# Side-chain changes in a minibinder against a bacterial HTH arsR-type domain-containing protein

Target sequence: MQDLIKTMKALSDETRLRILNVLLERECCVCEVMQALDISQSRASRNLGILQDAGFLTAKRDGVWTVYSVDWQAANRYAISLAKLLKGSPISNVVSAQDKKRLKQAKRIGPAAVGK

Starting binder sequence: SPRRRLRARLRRLSPIEARYILILLRLRRILGRIQRRIEEVEREGGETRRGRRRLRELEEEGEALSPYFVYVYARLVGIPPPREITEAELAAA

Folding the sequences together gives this model.
């Protein structure tokens, strides 16, 4: 029950829903999330951390970059179920069309170089 | 159009699933309006005493929607929600 509430509250936020939907397309570093959603580094970083703590994301090092991806191997079955719901549903298409367009142009660059 | 694509996809779902997706989208629109208002207050003077008070009020409005999101998500993935919410309460949110 605790995992259920934490996991579902993590997706009770517009920015976090958009971030998860972008990561359902492909893995991203913080700067790519910033570019896709057109948000600040602090907002991107905080919300990625919340999603990771709730069981939706895992992170890895790739050179100097921390790269986030959806964690399909997570022990949290609620997070997996919600990620599958979003991946396969009309919600994904409606929530993030513009974010997905910006993601196609996103590049791994430092946060100082990303427009706000 | 995005609306037409949504309606086409909703027709392929059970009536119960379609209902909860529509409620979720309405809740999202409400939360989106609150978030835009927060951003406006932050831009206009979020560090002032008045701005901080207004931000707290807006954050409380957004948090009040959280139980409805939790309920709708639980119903969509097919698990018991932690709290029952009536149809009237959902419509009023």

All structures and effects on binding described here are computed predictions, not measurements.

## Round 1: V77F

What does V77F do in the binder's third helix? The predicted effect is negative. V77 rests against target S81 and L82, whereas the phenylalanine variant cannot be placed reliably on the target. The ring may be too bulky for a space that suits valine, so V77 stays.

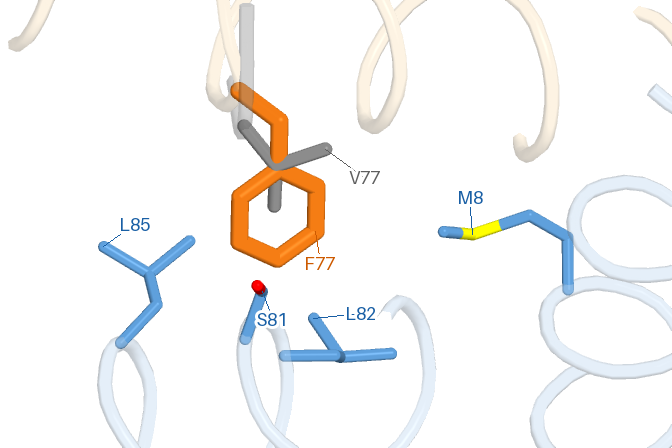
V77F near target M8, S81, L82 and L85, with the old side chain in gray, the new one in orange and target residues in blue. These views use one predicted model apiece and draw its polar contacts as dashes; the text goes by what most predictions agree on, which may be fewer bonds.

## Round 2: Q35L

How does Q35L, in the binder's second helix, fare? It is expected to hurt and is dropped. Q35 only grazes target R43, and with leucine the modelled complex becomes uncertain. So faint a contact explains little, though a hydrophobic side chain may be a poor neighbor for a charged arginine.

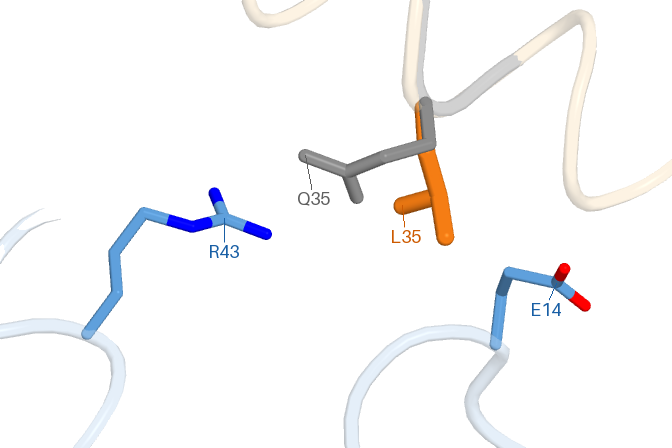
Q35L overlaid on the earlier pose, with target E14 and R43.

## Round 3: F69N

What follows from F69N in the third helix? The predicted effect is strongly negative. Binder F69 lies against target S12, and the variant has no dependable binding arrangement. A small polar amide probably cannot replace the broad packing surface of the ring, so phenylalanine remains.

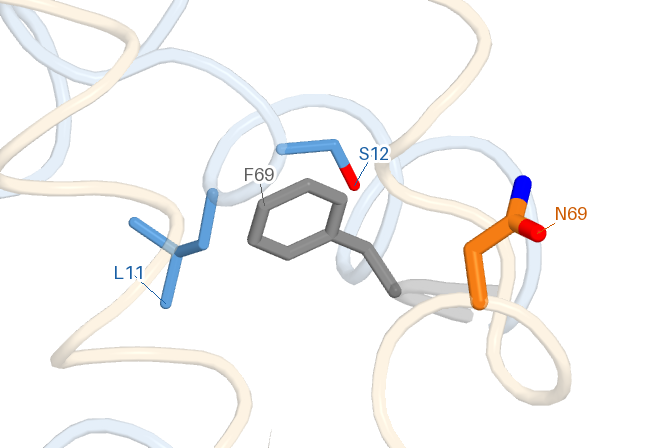
F69N overlaid on the earlier pose, with target L11 and S12.

## Round 4: I21A

What happens when I21A shortens a side chain in the second helix? The change is expected to hurt and is set aside. Binder I21 makes a hydrophobic contact with target I91. With alanine the binder's placement is uncertain, plausibly because a lone methyl group cannot reach that partner.

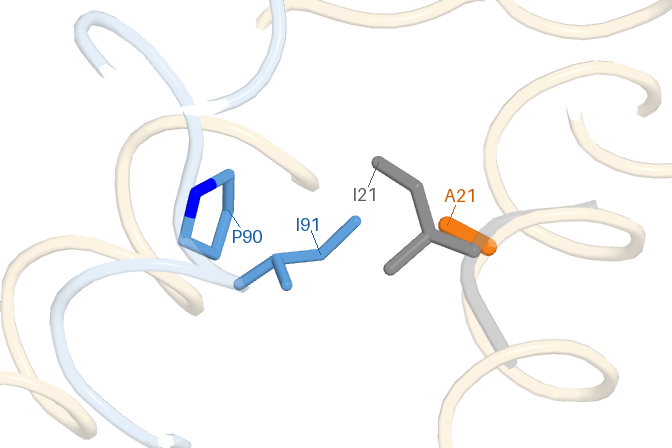
I21A overlaid on the earlier pose, with target P90 and I91.

## Round 5: V70M

How does the third helix take V70M? Its predicted effect is negative. Binder V70 sits against target M8, while the methionine variant yields no convincing complex. Both side chains are hydrophobic, which suggests that valine's compact shape matters too. V70 is retained.

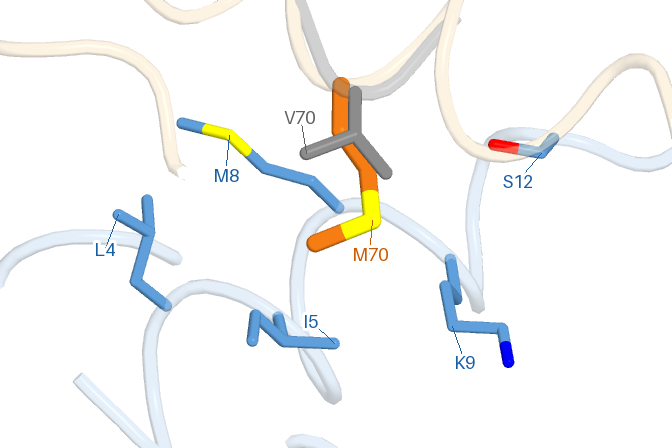
V70M overlaid on the earlier pose, with target L4, I5, M8, K9 and S12.

## Round 6: Q35K

What about Q35K, which adds a positive charge to the second helix? Lysine is expected to hurt. Glutamine's light touch on target R43 gives way to a model too uncertain to read. Repulsion from R43 is possible, but uncharged leucine also fared worse, so losing the amide may be the shared cause. The starting sequence is still the best design so far.

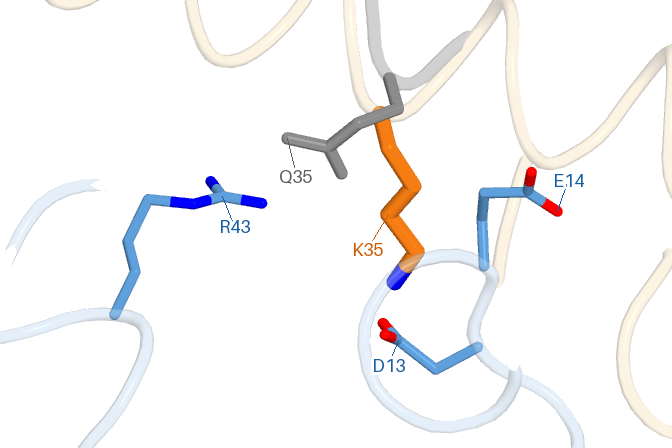
Q35K overlaid on the earlier pose, with target D13, E14 and R43.

## Round 7: R9Y

What does R9Y do in the binder's first helix? The predicted effect is strongly positive. R9 lies against target P90, and Y9 covers both S89 and P90, although binder L24 loses contact with target I91. Aromatic rings often sit well against proline, and tyrosine may offer a firmer surface than flexible arginine. This variant becomes the best design so far.

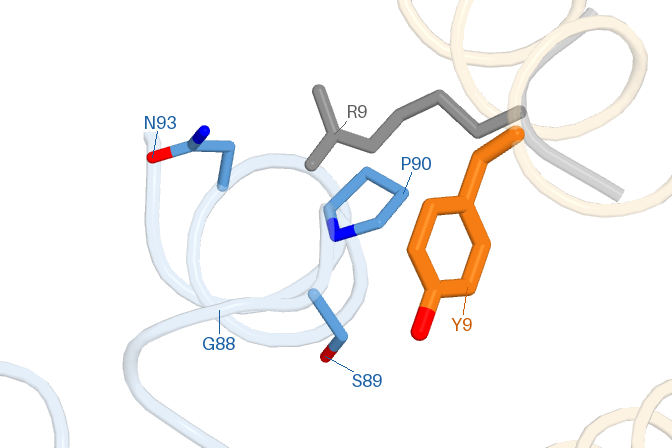
R9Y beside target G88, S89, P90 and N93.

## Round 8: S66K

With R9Y in place, how does S66K fare in the third helix? It is expected to hurt badly and is discarded. Binder S66 tucks against target K9, and the variant cannot be positioned with confidence. A long, positive side chain beside that lysine could cause crowding, repulsion or both.

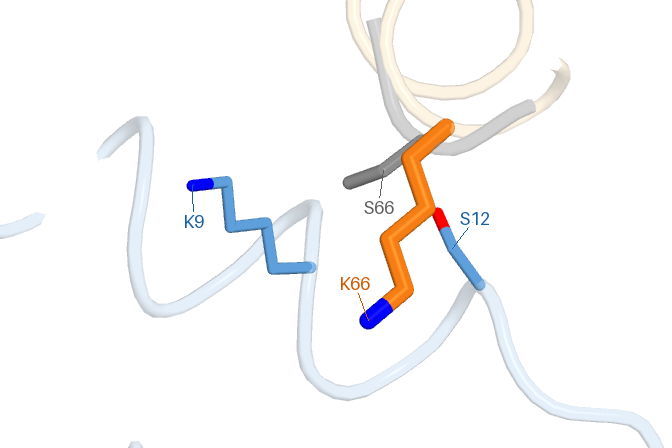
S66K beside target K9 and S12.

## Round 9: P82R

Does P82R, in the loop after the third helix, make a difference? The predicted effect is neutral. Proline touches target I5, while arginine reaches target M1 instead. Elsewhere, binder L24 regains target I91, and binder R28 forms a hydrogen bond to that residue's backbone. These contacts bring no clear advantage, and P82 stays.

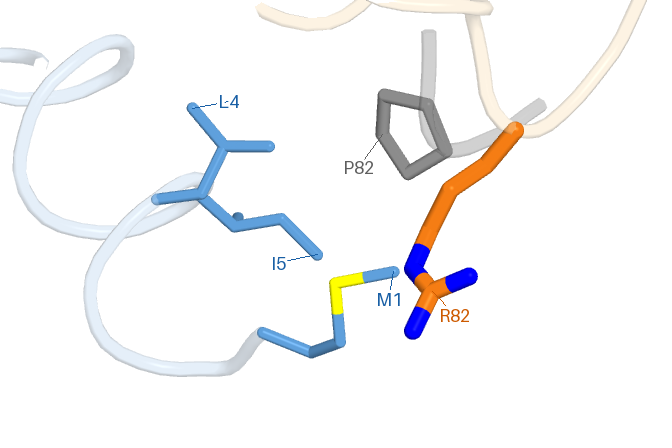
P82R near target M1, L4 and I5.

## Round 10: Y9T

What happens with Y9T in the first helix? A large negative effect is predicted. Binder Y9 spans target S89 and P90, but threonine leaves the complex poorly defined. Threonine also has a hydroxyl and arginine also has length, so the ring is the likeliest source of tyrosine's advantage over both. Y9 is kept.

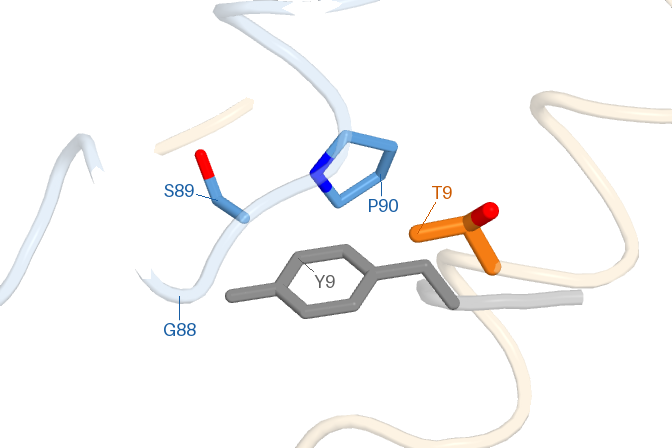
Y9T overlaid on the earlier pose, with target G88, S89 and P90.

## Round 11: P82I

How does the binder's loop respond to P82I? The change is expected to make little difference and is not adopted. Isoleucine preserves proline's contact with target I5 and adds target M1. With proline, arginine and isoleucine faring alike, this position appears tolerant of quite different chemistry.

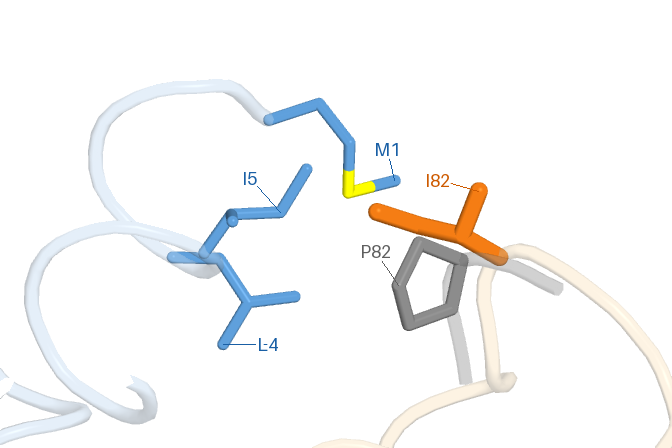
P82I near target M1, L4 and I5.

## Round 12: R5E

What comes of R5E, a charge reversal in the first helix? It is expected to help. R5 only brushes target P90, and E5 brushes P90 and N93. Binder Y9 shifts from target S89 to I91, binder L6 picks up target V94, and binder R28 hydrogen-bonds to the backbone of target V95. Binder L25 loses target I91.

The glutamate's own contacts hardly explain the gain. It may ease repulsion within an arginine-rich helix and let its neighbors settle differently. R5E+R9Y is now the best design so far.

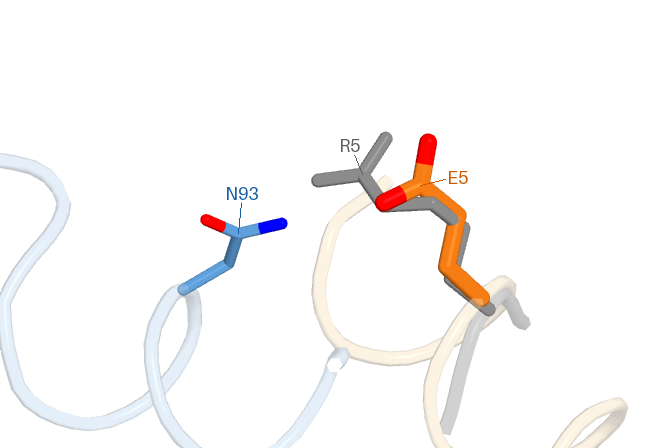
R5E near target N93.

## Round 13: Q35N

What does Q35N, with its shorter amide, do in the second helix? Essentially no effect is predicted. A faint contact with target R43 is exchanged for faint ones with target E14 and T15, and binder V77 gains target L85. Set beside leucine and lysine, which were tried on an earlier design, this suggests that a neutral amide suits the position. Q35 remains.

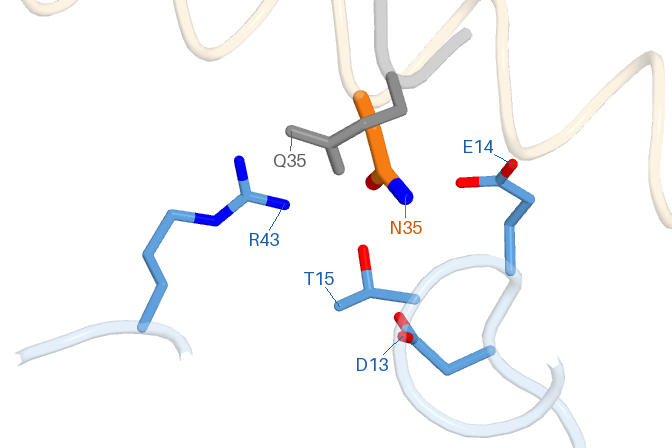
Q35N among target D13, E14, T15 and R43.

## Round 14: A93I

Does A93I, at the binder's C-terminus, matter? It is expected neither to help nor to hurt. Neither side chain makes lasting contact with the target, so the added hydrophobic surface presumably has no partner there. Binder E5 settles against target P90 in this model, but the change is not carried forward.

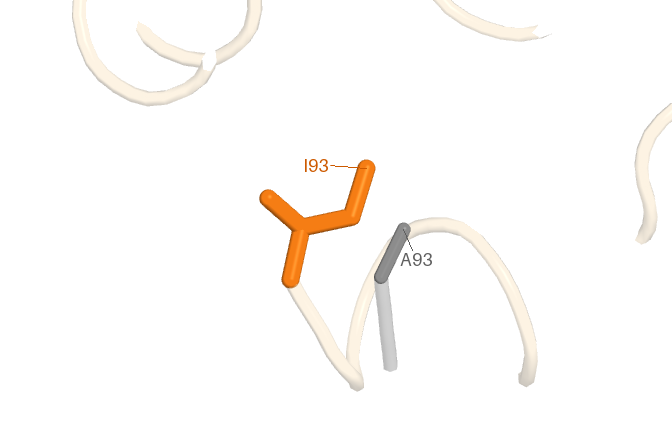
A93I, with no target residue close enough to draw.

## Round 15: L31S

How does L31S fare in the second helix? It is expected to help greatly. L31 leans on target D13, whereas S31 touches both D13 and E14 and hydrogen-bonds to the E14 backbone. Binder Q35 gains hydrogen bonds to target T15 and R43. The salt bridge to target E14 passes from binder R28 to binder R36, and R28 also loses its packing and backbone hydrogen bond with target V95.

A small hydroxyl side chain probably suits this acidic patch better than leucine does, and may let the neighboring polar groups meet. R5E+R9Y+L31S becomes the best design so far.

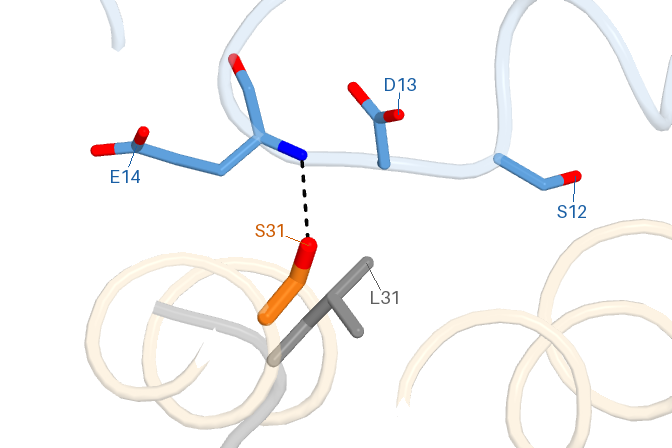
L31S beside target S12, D13 and E14.

## Round 16: E39Q

What if E39Q removes a charge from the second helix? The predicted effect is neutral. Binder E39 forms a salt bridge with target R43, and glutamine keeps the packing without the bridge. A close approach of like charges, binder R36 and target R18, also disappears, which may offset the loss. E39 stays.

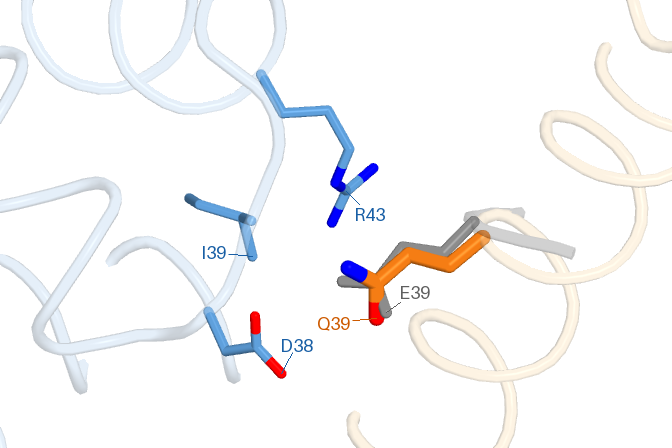
E39Q near target D38, I39 and R43.

## Round 17: Y73L

What does Y73L do in the third helix? Predicted binding is about the same. Leucine keeps tyrosine's contacts with target M8, L11 and L82 but lacks its hydrogen bond to the L11 backbone. Binder V77 gains target L85, while binder A74 and P82 lose target M8 and L4, respectively. Hydrophobic filling seems to matter more here than the hydrogen bond. Y73 is retained.

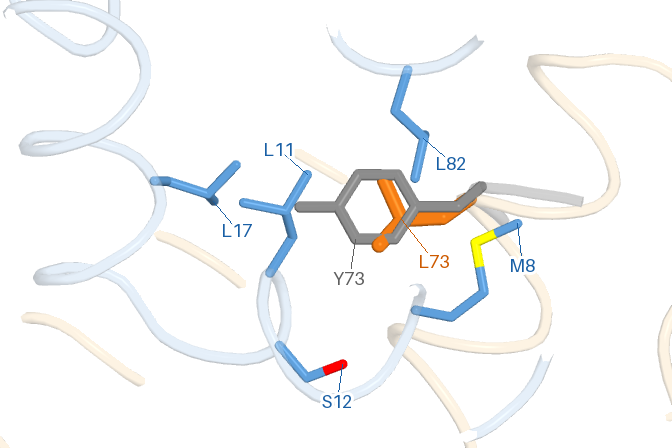
Y73L among target M8, L11, S12, L17 and L82.

## Round 18: R7E

How does the charge reversal R7E fare in the first helix? Its predicted effect is negligible, and it is left out. Neither residue holds a contact with the target, although binder E5 gains packing against target P90 and a hydrogen bond to target N93. The contrast with R5E suggests that where a charge is reversed matters.

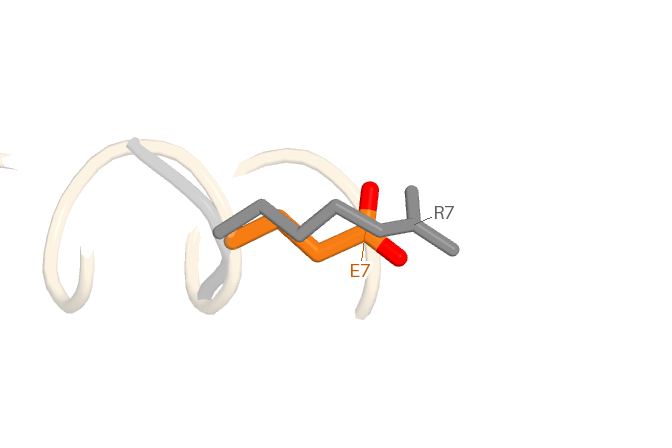
R7E, with no target residue close enough to draw.

## The resulting design: R5E+R9Y+L31S

The best design overall carries R5E+R9Y+L31S, and the predicted effect relative to the start is strongly positive.

Final binder sequence: SPRRELRAYLRRLSPIEARYILILLRLRRISGRIQRRIEEVEREGGETRRGRRRLRELEEEGEALSPYFVYVYARLVGIPPPREITEAELAAA

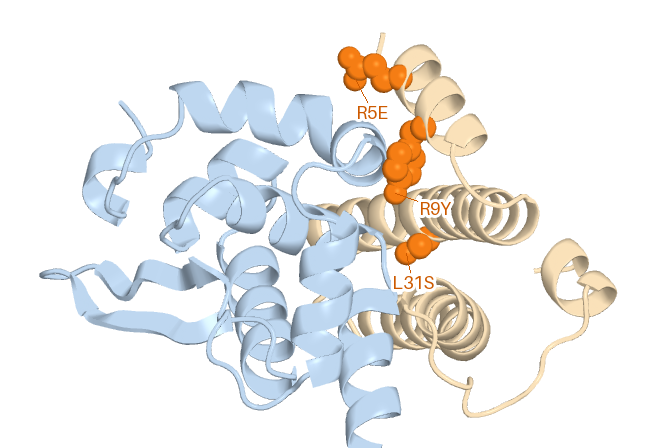
The whole final complex, with the target in pale blue, the binder in pale orange and side chains that differ from the start as orange spheres.

## What this target wants from a binder

Along the target surface formed by M8, K9, L11, S12, S81 and L82, the predictions favor closely fitted, mostly hydrophobic side chains. On the binder, that means compact valines at 70 and 77, a phenylalanine ring at 69, and tyrosine or leucine at 73, with a small serine at 66 beside target K9.

Around target P90 and I91, they favor an aromatic ring at binder position 9, a full-sized hydrophobic side chain at 21, and glutamate over arginine at 5. Near target D13, E14, T15 and R43, the preference turns polar: serine at binder position 31 and a neutral amide at 35.

The changes to avoid, all expected to hurt, are added bulk at binder positions 70 or 77, small replacements at 9, 21 or 69, lysine at 35 or 66, and leucine at 31 or 35. Positions 7, 39, 82 and 93 tolerate the replacements tried, even as contacts come and go, so an extra modelled contact does not by itself make a better design.